Engineer: The target is D-alanine--poly(phosphoribitol) ligase subunit 2 from a Clostridiaceae bacterium: MYQLSEEQKNTLDELILEICEEEEVINNPDLDWFELDYMDSLSFVELIVDLSDAFDIVITPTEFEREEVSTLRKVEAIVCEKLAEKA

The starting nanobody, numbered sequentially: QVQLQESGGGLVQAGGSLRLSCVASGRLPFHTRNVWFRQAPGKERKFVAAIRYGKTEYAESVKGRFTISRDNAKNTVHLQMNSLKPEDTAVYYCHSEDRRRGVDYWGKGTQVTVSS

This is the structural model for those sequences.
């Protein structure tokens, strides 16, 4: 199973923190950022663009339901899956 | 609006070291590409080094001697310059690109002079 390197994990955390502006989203991996209004549909699209660029992967905004992308743990799993696919 | 301010320039003898810093006055998003350029008297502004997402690029003339880094907590980009040569003499400019918005920011530059 693909696991992020320390540098890759830091990149993911920093990009999410940039959008949410609340450290609890990275300190609490199961915290739902849509429920707390730390992120909305527009800002999530911005996050996806940043992640796709940073990790050289392809994530489209429409391939996931909202609940599939609502926490750090879920998004990290998606990034890991995409990285494993291109390897 | 983001404003960039360079510091750490000065006069140094060949073989010496300098550390340049670039501090942003506003929020500098993590996704930006941060670049050092330099311009020698009578020459075009030239690429020196860039950093984005922790990934670095260097001009061939500075590889192994210069190191770019970014301190996200302090909103600062650094250029560590070792083994300096007289041909490194130039005004060094800090530059930040926000490709998502199509906007970039420039500092006013800091002079680096390397004497023989």
């Amino acid at each position: 199973m693909y696991q992020l390197s320390e540098e890759q994990k830091n990149t993911l955390d920093e990009l999410i923190l940039e959008i949410c502006e609340e450290e609890e989203v990275i300190n609490n991996p199961d915290l739902d950022w849509f429920e707390l209004d730390y992120m909305d549909s527009l800002s999530f699209v911005e996050l996806i663009v940043d992640l796709s660029d940073a990790f050289d992967i392809v994530i489209t905004p429409t391939e996931f339901e909202r609940e599939e992308v609502s926490t750090l743990r879920k998004v990290e799993a998606i990034v890991c899956e995409k990285l494993a696919e291109k390897a | 609006q983001v404003q960039l301010q360079e510091s750490g320039g000065g006069l140094v003898q060949a073989g010496g070291s300098l550390r340049l810093s670039c501090v942003a006055s506003g929020r500098l998003p993590f996704h930006t590409r941060n670049v050092w350029f330099r311009q020698a008297p009578g020459k075009e502004r030239k690429f020196v080094a860039a950093i984005r997402y922790g990934k670095t690029e260097y001009a061939e003339s500075v590889k192994g001697r210069f190191t770019i880094s970014r301190d996200n907590a302090k909103n600062t980009v650094h250029l560590q310059m070792n083994s300096l040569k007289p041909e490194d003499t130039a005004v060094y400019y800090c530059h930040s690109e926000d490709r998502r918005r199509g906007v970039d920011y420039w500092g006013k530059g800091t002079q680096v002079t390397v004497s023989s």

Analyst: Every structure and outcome here is computed, and none has been confirmed by experiment.

Engineer: Binder P29 grazes target E18, and binder Y53 rests on target T11, L15, D53 and A54. By your estimate, do P29L and Y53F strengthen, weaken or preserve binding?

Analyst: Preserve it, by this estimate, so the start remains the running best. L29 meets target E18, F53 trades target T11 for D50, and binder R52 gains a salt bridge to D50. The tyrosine hydroxyl seems dispensable in this pose.

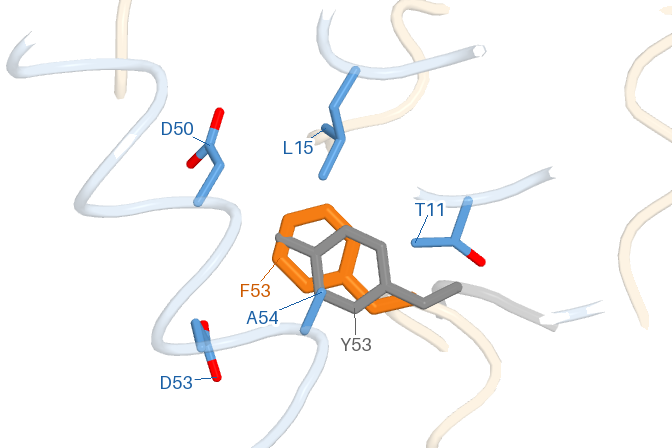
Y53F near target L15, D53 and A54, with the old side chain gray, the new one orange and target residues blue. In every panel, a dashed line is a polar contact in that particular model; the text counts only contacts that most of the models share.

Engineer: Binder R52 pairs with target D53, and G54 skims target E7. Does the R52Q, G54F variant hold on more tightly?

Analyst: Seemingly yes, and it becomes the running best. Q52 has no steady partner, but F54 lies against target E7, T11 and F55, plausibly covering surface that glycine left bare. Binder K55 gains a hydrogen bond to the target D53 backbone, while Y53 leaves target T11.

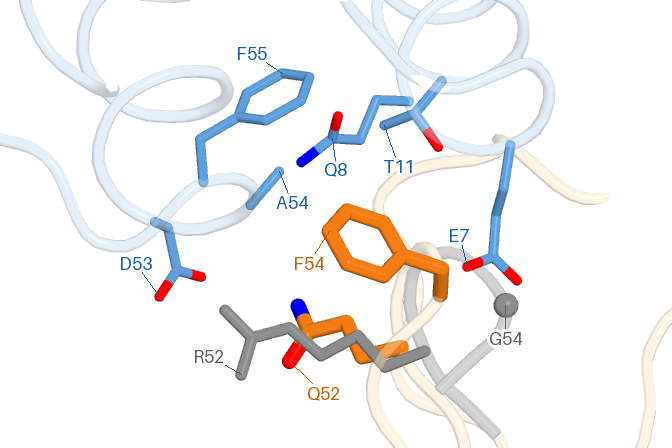
G54F and R52Q near target E7, T11, D53 and F55.

Engineer: Binder R27 now only brushes target E18, and Y53 sits on target L15, D53 and A54. Are R27K and Y53R expected to increase affinity?

Analyst: No; a large decrease is expected, with no reliable pose. Arginine may suit that partly nonpolar patch poorly.

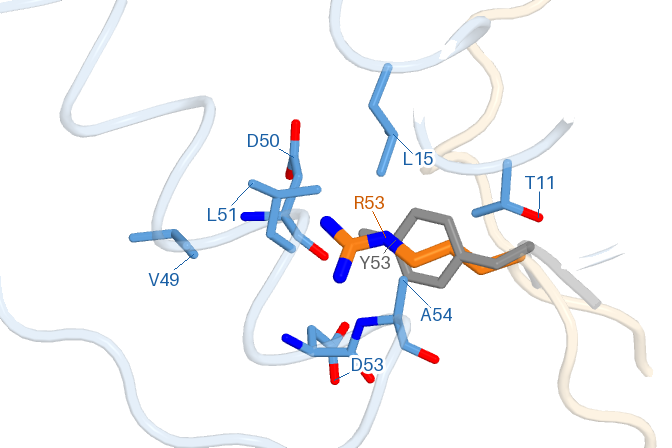
Y53R laid onto the earlier pose, near target L15, D53 and A54.

Engineer: Binder F30 covers target T11, E14 and L15, and its backbone bonds to E18. If I introduce F30E, plus Y53M and F54R at the other two aromatic contacts, does binding go down?

Analyst: Yes, predicted binding drops steeply, and the pose becomes uncertain. Three rings vanish together, and E30 would bring negative charge to an acidic helix.

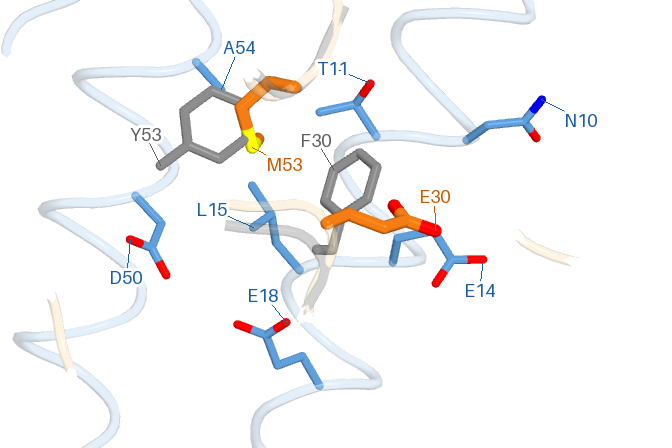
F30E and Y53M laid onto the earlier pose, near target E14, L15 and A54.

Engineer: What is your estimate for R27Y, P29R and F30R, replacing two faint contacts with target E18 and the ring on target L15?

Analyst: They weaken binding, by this estimate, and no pose is convincing. Charge that complements the target may not make up for lost ring packing.

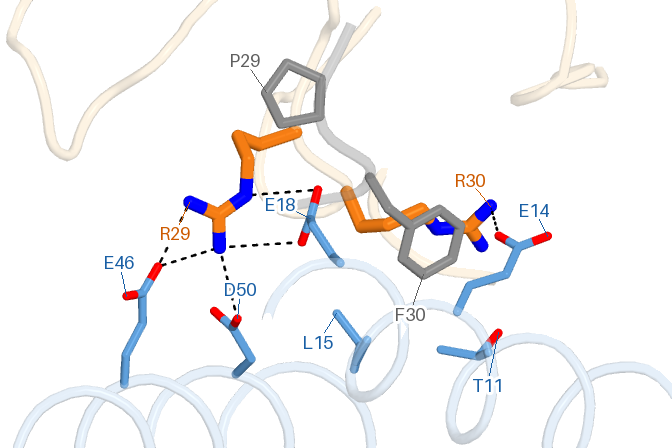
F30R and P29R near target E14, L15 and E18.

Engineer: Binder P29 hardly reaches target E18, and Q52 has no steady partner. Does the P29I, Q52H variant grip more tightly?

Analyst: Seemingly not; its predicted grip loosens and its placement is unsure. Such sparse contacts don't explain the loss.

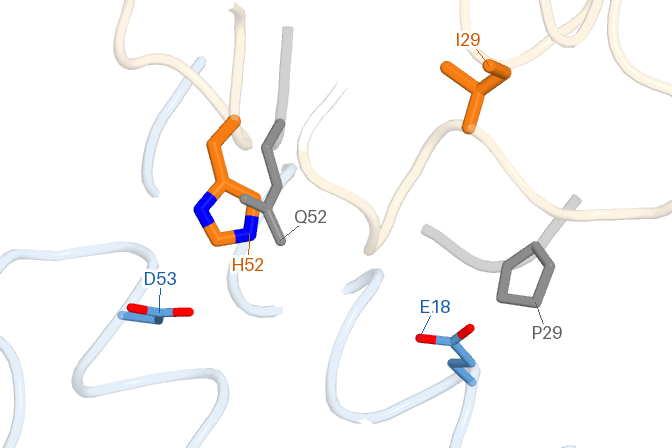
Q52H and P29I near target E18 and D53.

Engineer: Binder R100 forms salt bridges with target E18, E46 and D50. Should R100N raise affinity, together with Q52S at the idle position and F54Y at the ring on target T11?

Analyst: No; a large decrease is expected, without a trustworthy pose. Losing a positive charge among three carboxylates is one possible cause.

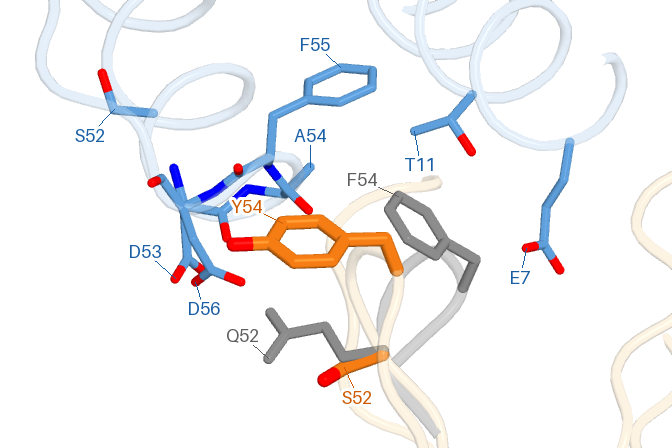
F54Y and Q52S laid onto the earlier pose, near target E7, T11 and D53.

Engineer: If I introduce Y53H and F54L, changing the rings on target L15 and F55 respectively, does binding go down?

Analyst: Yes, it falls sharply in the prediction, with no settled pose. The smaller, more polar histidine may cover target L15 and A54 poorly, though both mutations could contribute.

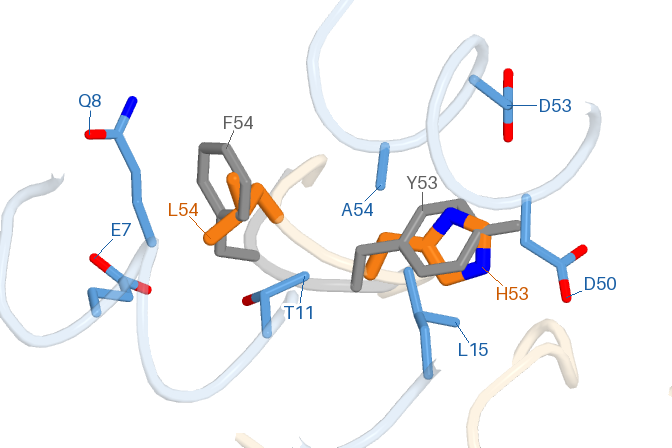
F54L and Y53H near target T11, L15 and A54.

Engineer: Binder K55 bonds to the target D53 backbone and pairs with target D56. How do you rate K55D, with Y53D and F54I replacing those same rings?

Analyst: Much weaker, by this estimate, and no pose is dependable. Two added carboxylates would probably be repelled by this acidic face.

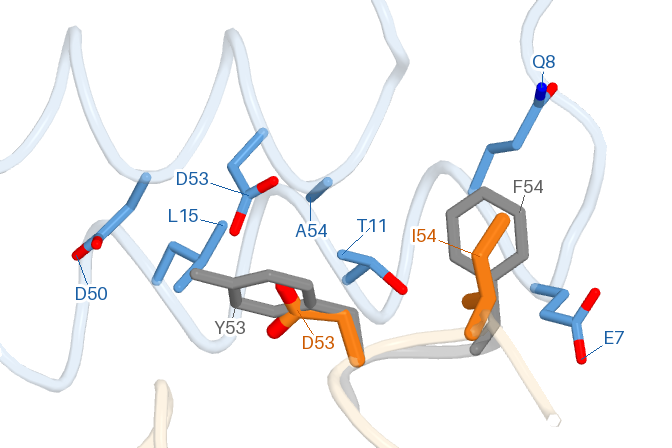
Y53D and F54I laid onto the earlier pose, near target T11, D50 and D53.

Engineer: Does a P29D, K55M, R100K variant hold on more tightly? It alters the light touch on target E18, those lysine bonds and the arginine's three salt bridges.

Analyst: Seemingly yes, making it the running best. M55 nestles against target E7, Q8, T11, A54 and F55, while D29 has no stable contact and K100 only grazes target D50. Binder Q52 and Y53 now hydrogen-bond to target D53, Y53 regains T11, and F54 shifts to target N10, T11 and E14. Binder F30 loses its backbone bond. Methionine's flexible, nonpolar chain plausibly drives the gain, but it isn't tested alone.

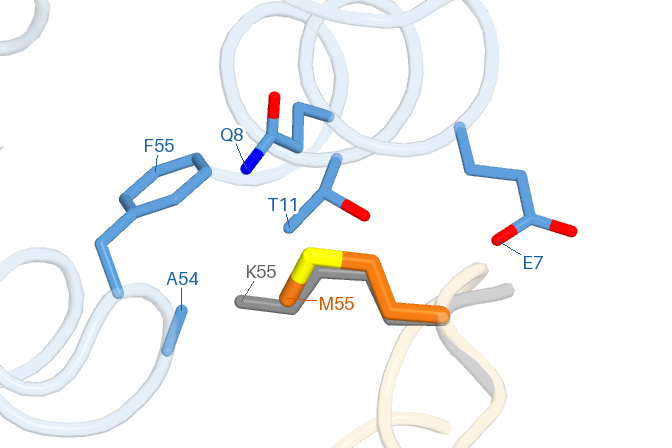
K55M near target E7, Q8, T11, A54 and F55, with the old binder laid onto the new pose.

Engineer: Binder F30 and F54 now both touch target T11 and E14. Are F30Y and F54M expected to increase affinity?

Analyst: No; a large decrease is expected, and the pose is unresolved. Perhaps there is little room for a hydroxyl at position 30.

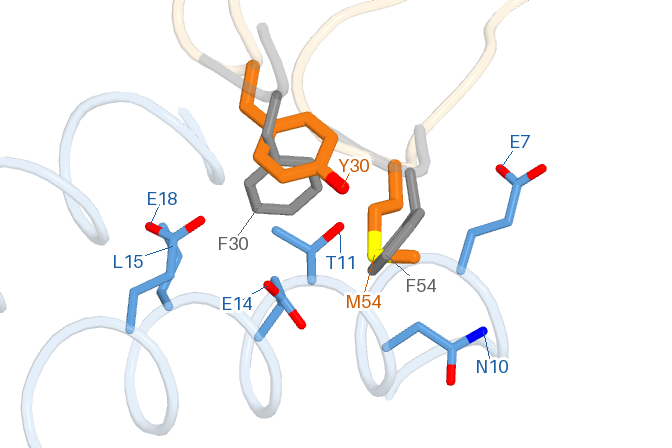
F54M and F30Y near target T11, E14 and L15.

Engineer: If I put F30I and F54W at those same contacts, does binding go down?

Analyst: Yes, modelled binding drops heavily, leaving no credible pose. Branched isoleucine and bulky tryptophan may each fit the helix poorly.

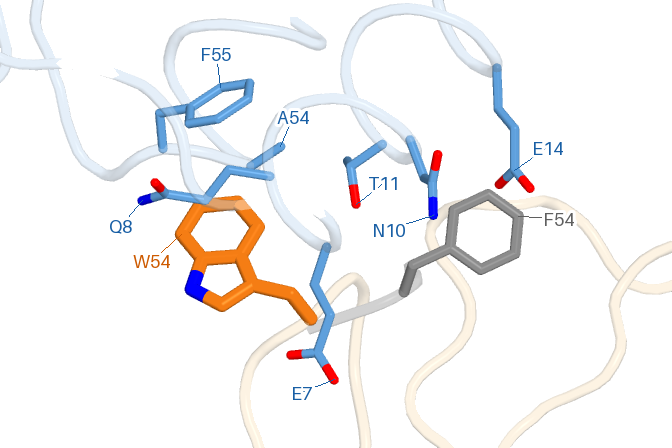
F54W near target N10, T11 and E14.

Engineer: Binder H31 bonds to target E18 and leans on D50, which K100 barely reaches. What is your estimate for H31R and K100R, with F30E replacing the ring on target L15?

Analyst: Far weaker binding, by this estimate, with no clear pose. Glutamate beside target E14 and E18 may outweigh anything the arginines offer.

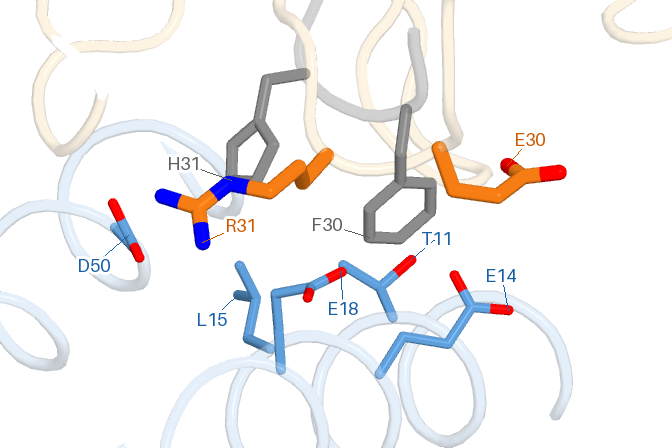
H31R and F30E near target E14, E18 and D50.

Engineer: Binder R99 lies against target D53 in a salt bridge. Does an H31K, F54L, R99K variant, also changing the contacts with target E18 and T11, hold on more tightly?

Analyst: Seemingly yes; this is the new running best. K31 bridges target E18 and D50, probably helped by a fuller positive charge than histidine's. L54 preserves the packing on target N10, T11 and E14 and a backbone bond to T11, so no ring is needed there. K99 keeps the salt bridge, and binder T56 gains a hydrogen bond to target E7.

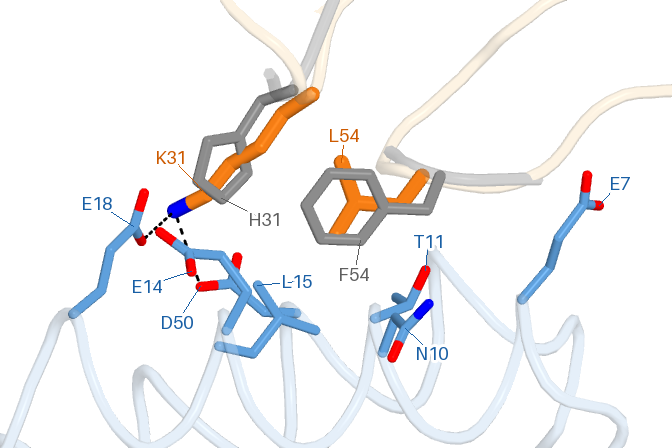
F54L and H31K near target T11, E14, E18 and D50.

Engineer: Are K31H and K99R, reverting the lysines paired with target E18, D50 and D53, expected to increase affinity?

Analyst: No; a decrease is expected. R99 still pairs with target D53, but H31 offers a hydrogen bond in place of two salt bridges, which points to K31 as the useful lysine.

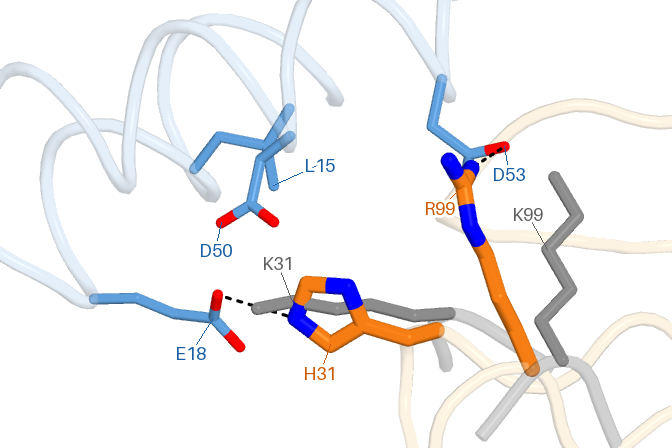
K31H and K99R near target E18, D50 and D53.

Engineer: Binder F30 touches target E14, L15 and E18, and L54 touches N10, T11 and E14. If I swap them with F30L and L54F, does binding go down?

Analyst: Yes, predicted binding plunges, and the pose is doubtful. Phenylalanine has already been accommodated at 54, so F30L is the likelier cause.

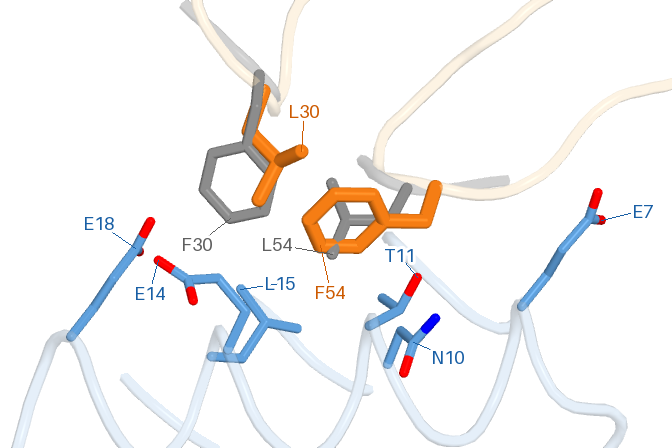
L54F and F30L near target T11, E14 and L15.

Engineer: Binder Y53, L54 and M55 all surround target T11. How do you rate Y53L, L54T and M55V?

Analyst: Much weaker, by this estimate, with no firm pose. Smaller side chains probably leave gaps, and leucine cannot replace tyrosine's hydrogen bond.

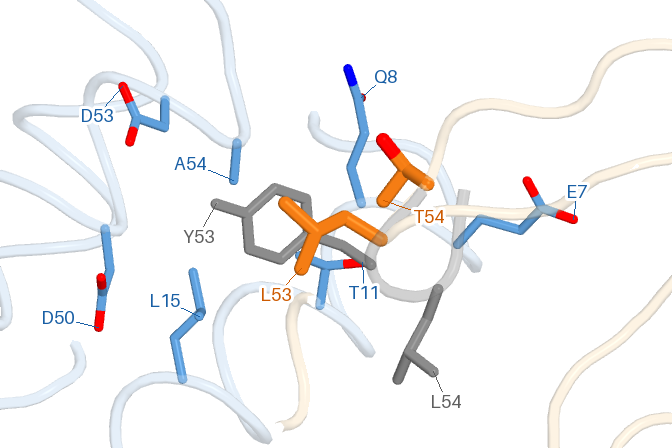
Y53L and L54T near target T11, L15 and D53.

Engineer: Binder Y53 hydrogen-bonds to target D53, and K99 pairs with it too. Does the Y53F, K99R variant grip more tightly?

Analyst: Seemingly not; its modelled grip loosens. F53 retains the packing and R99 the salt bridge, but the hydrogen bond is gone. The hydroxyl seems to matter now that it has a partner.

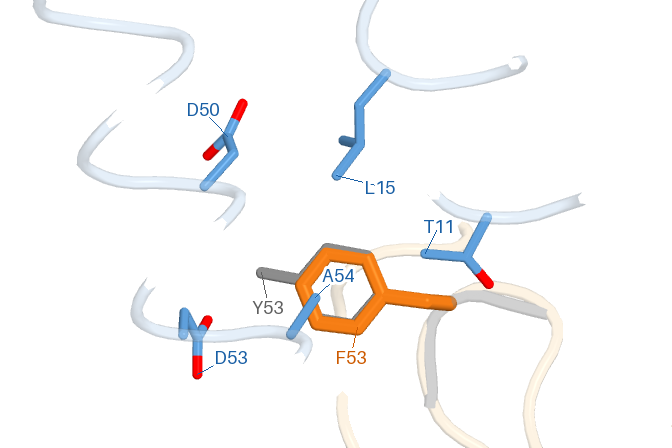
Y53F near target T11, L15, D53 and A54.

Engineer: Binder T32 has no steady target contact. Is T32V expected to increase affinity, along with K99R at the salt bridge to target D53?

Analyst: Yes, an increase is expected, giving a new running best. V32 has no lasting contact either, and R99 only skims target D53. Binder K100 gains a salt bridge to target D50, while F30 leaves L15. The contacts don't clearly explain the gain; valine may act through loop shape.

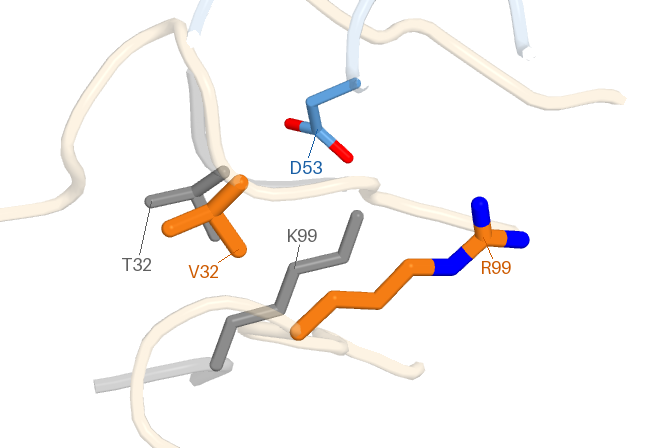
K99R and T32V near target D53.

Engineer: Which design is best overall, and what does this target want?

Analyst: That last variant, predicted to bind far better than the start, with a confident interface. It carries P29D, H31K, T32V, R52Q, G54L, K55M and R100K: QVQLQESGGGLVQAGGSLRLSCVASGRLDFKVRNVWFRQAPGKERKFVAAIQYLMTEYAESVKGRFTISRDNAKNTVHLQMNSLKPEDTAVYYCHSEDRKRGVDYWGKGTQVTVSS

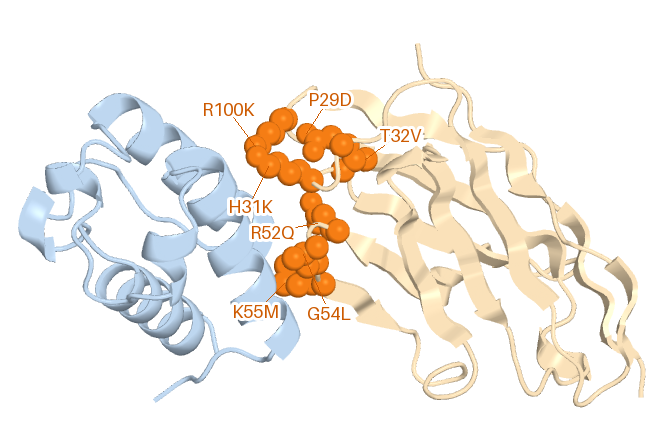
The final complex, with the target pale blue, the binder pale orange and side chains that differ from the start as orange spheres.

Analyst: The predictions favor nonpolar packing on the target's helices, flanked by positive charge. In CDR2, binder Y53 covers target T11, L15 and A54 and hydrogen-bonds to D53. Leucine or phenylalanine at binder 54 lies along target N10, T11 and E14, M55 reaches target Q8 and F55, and T56 bonds to target E7. In CDR1, they favor F30 against target E14 and lysine at 31 between target E18 and D50, with CDR3's K100 also pairing with D50.

They disfavor replacing binder F30, putting acidic residues at 30, 53 or 55, and losing the ring or hydrogen bond at 53. Those mutations always come with others, so the individual effects remain inferences.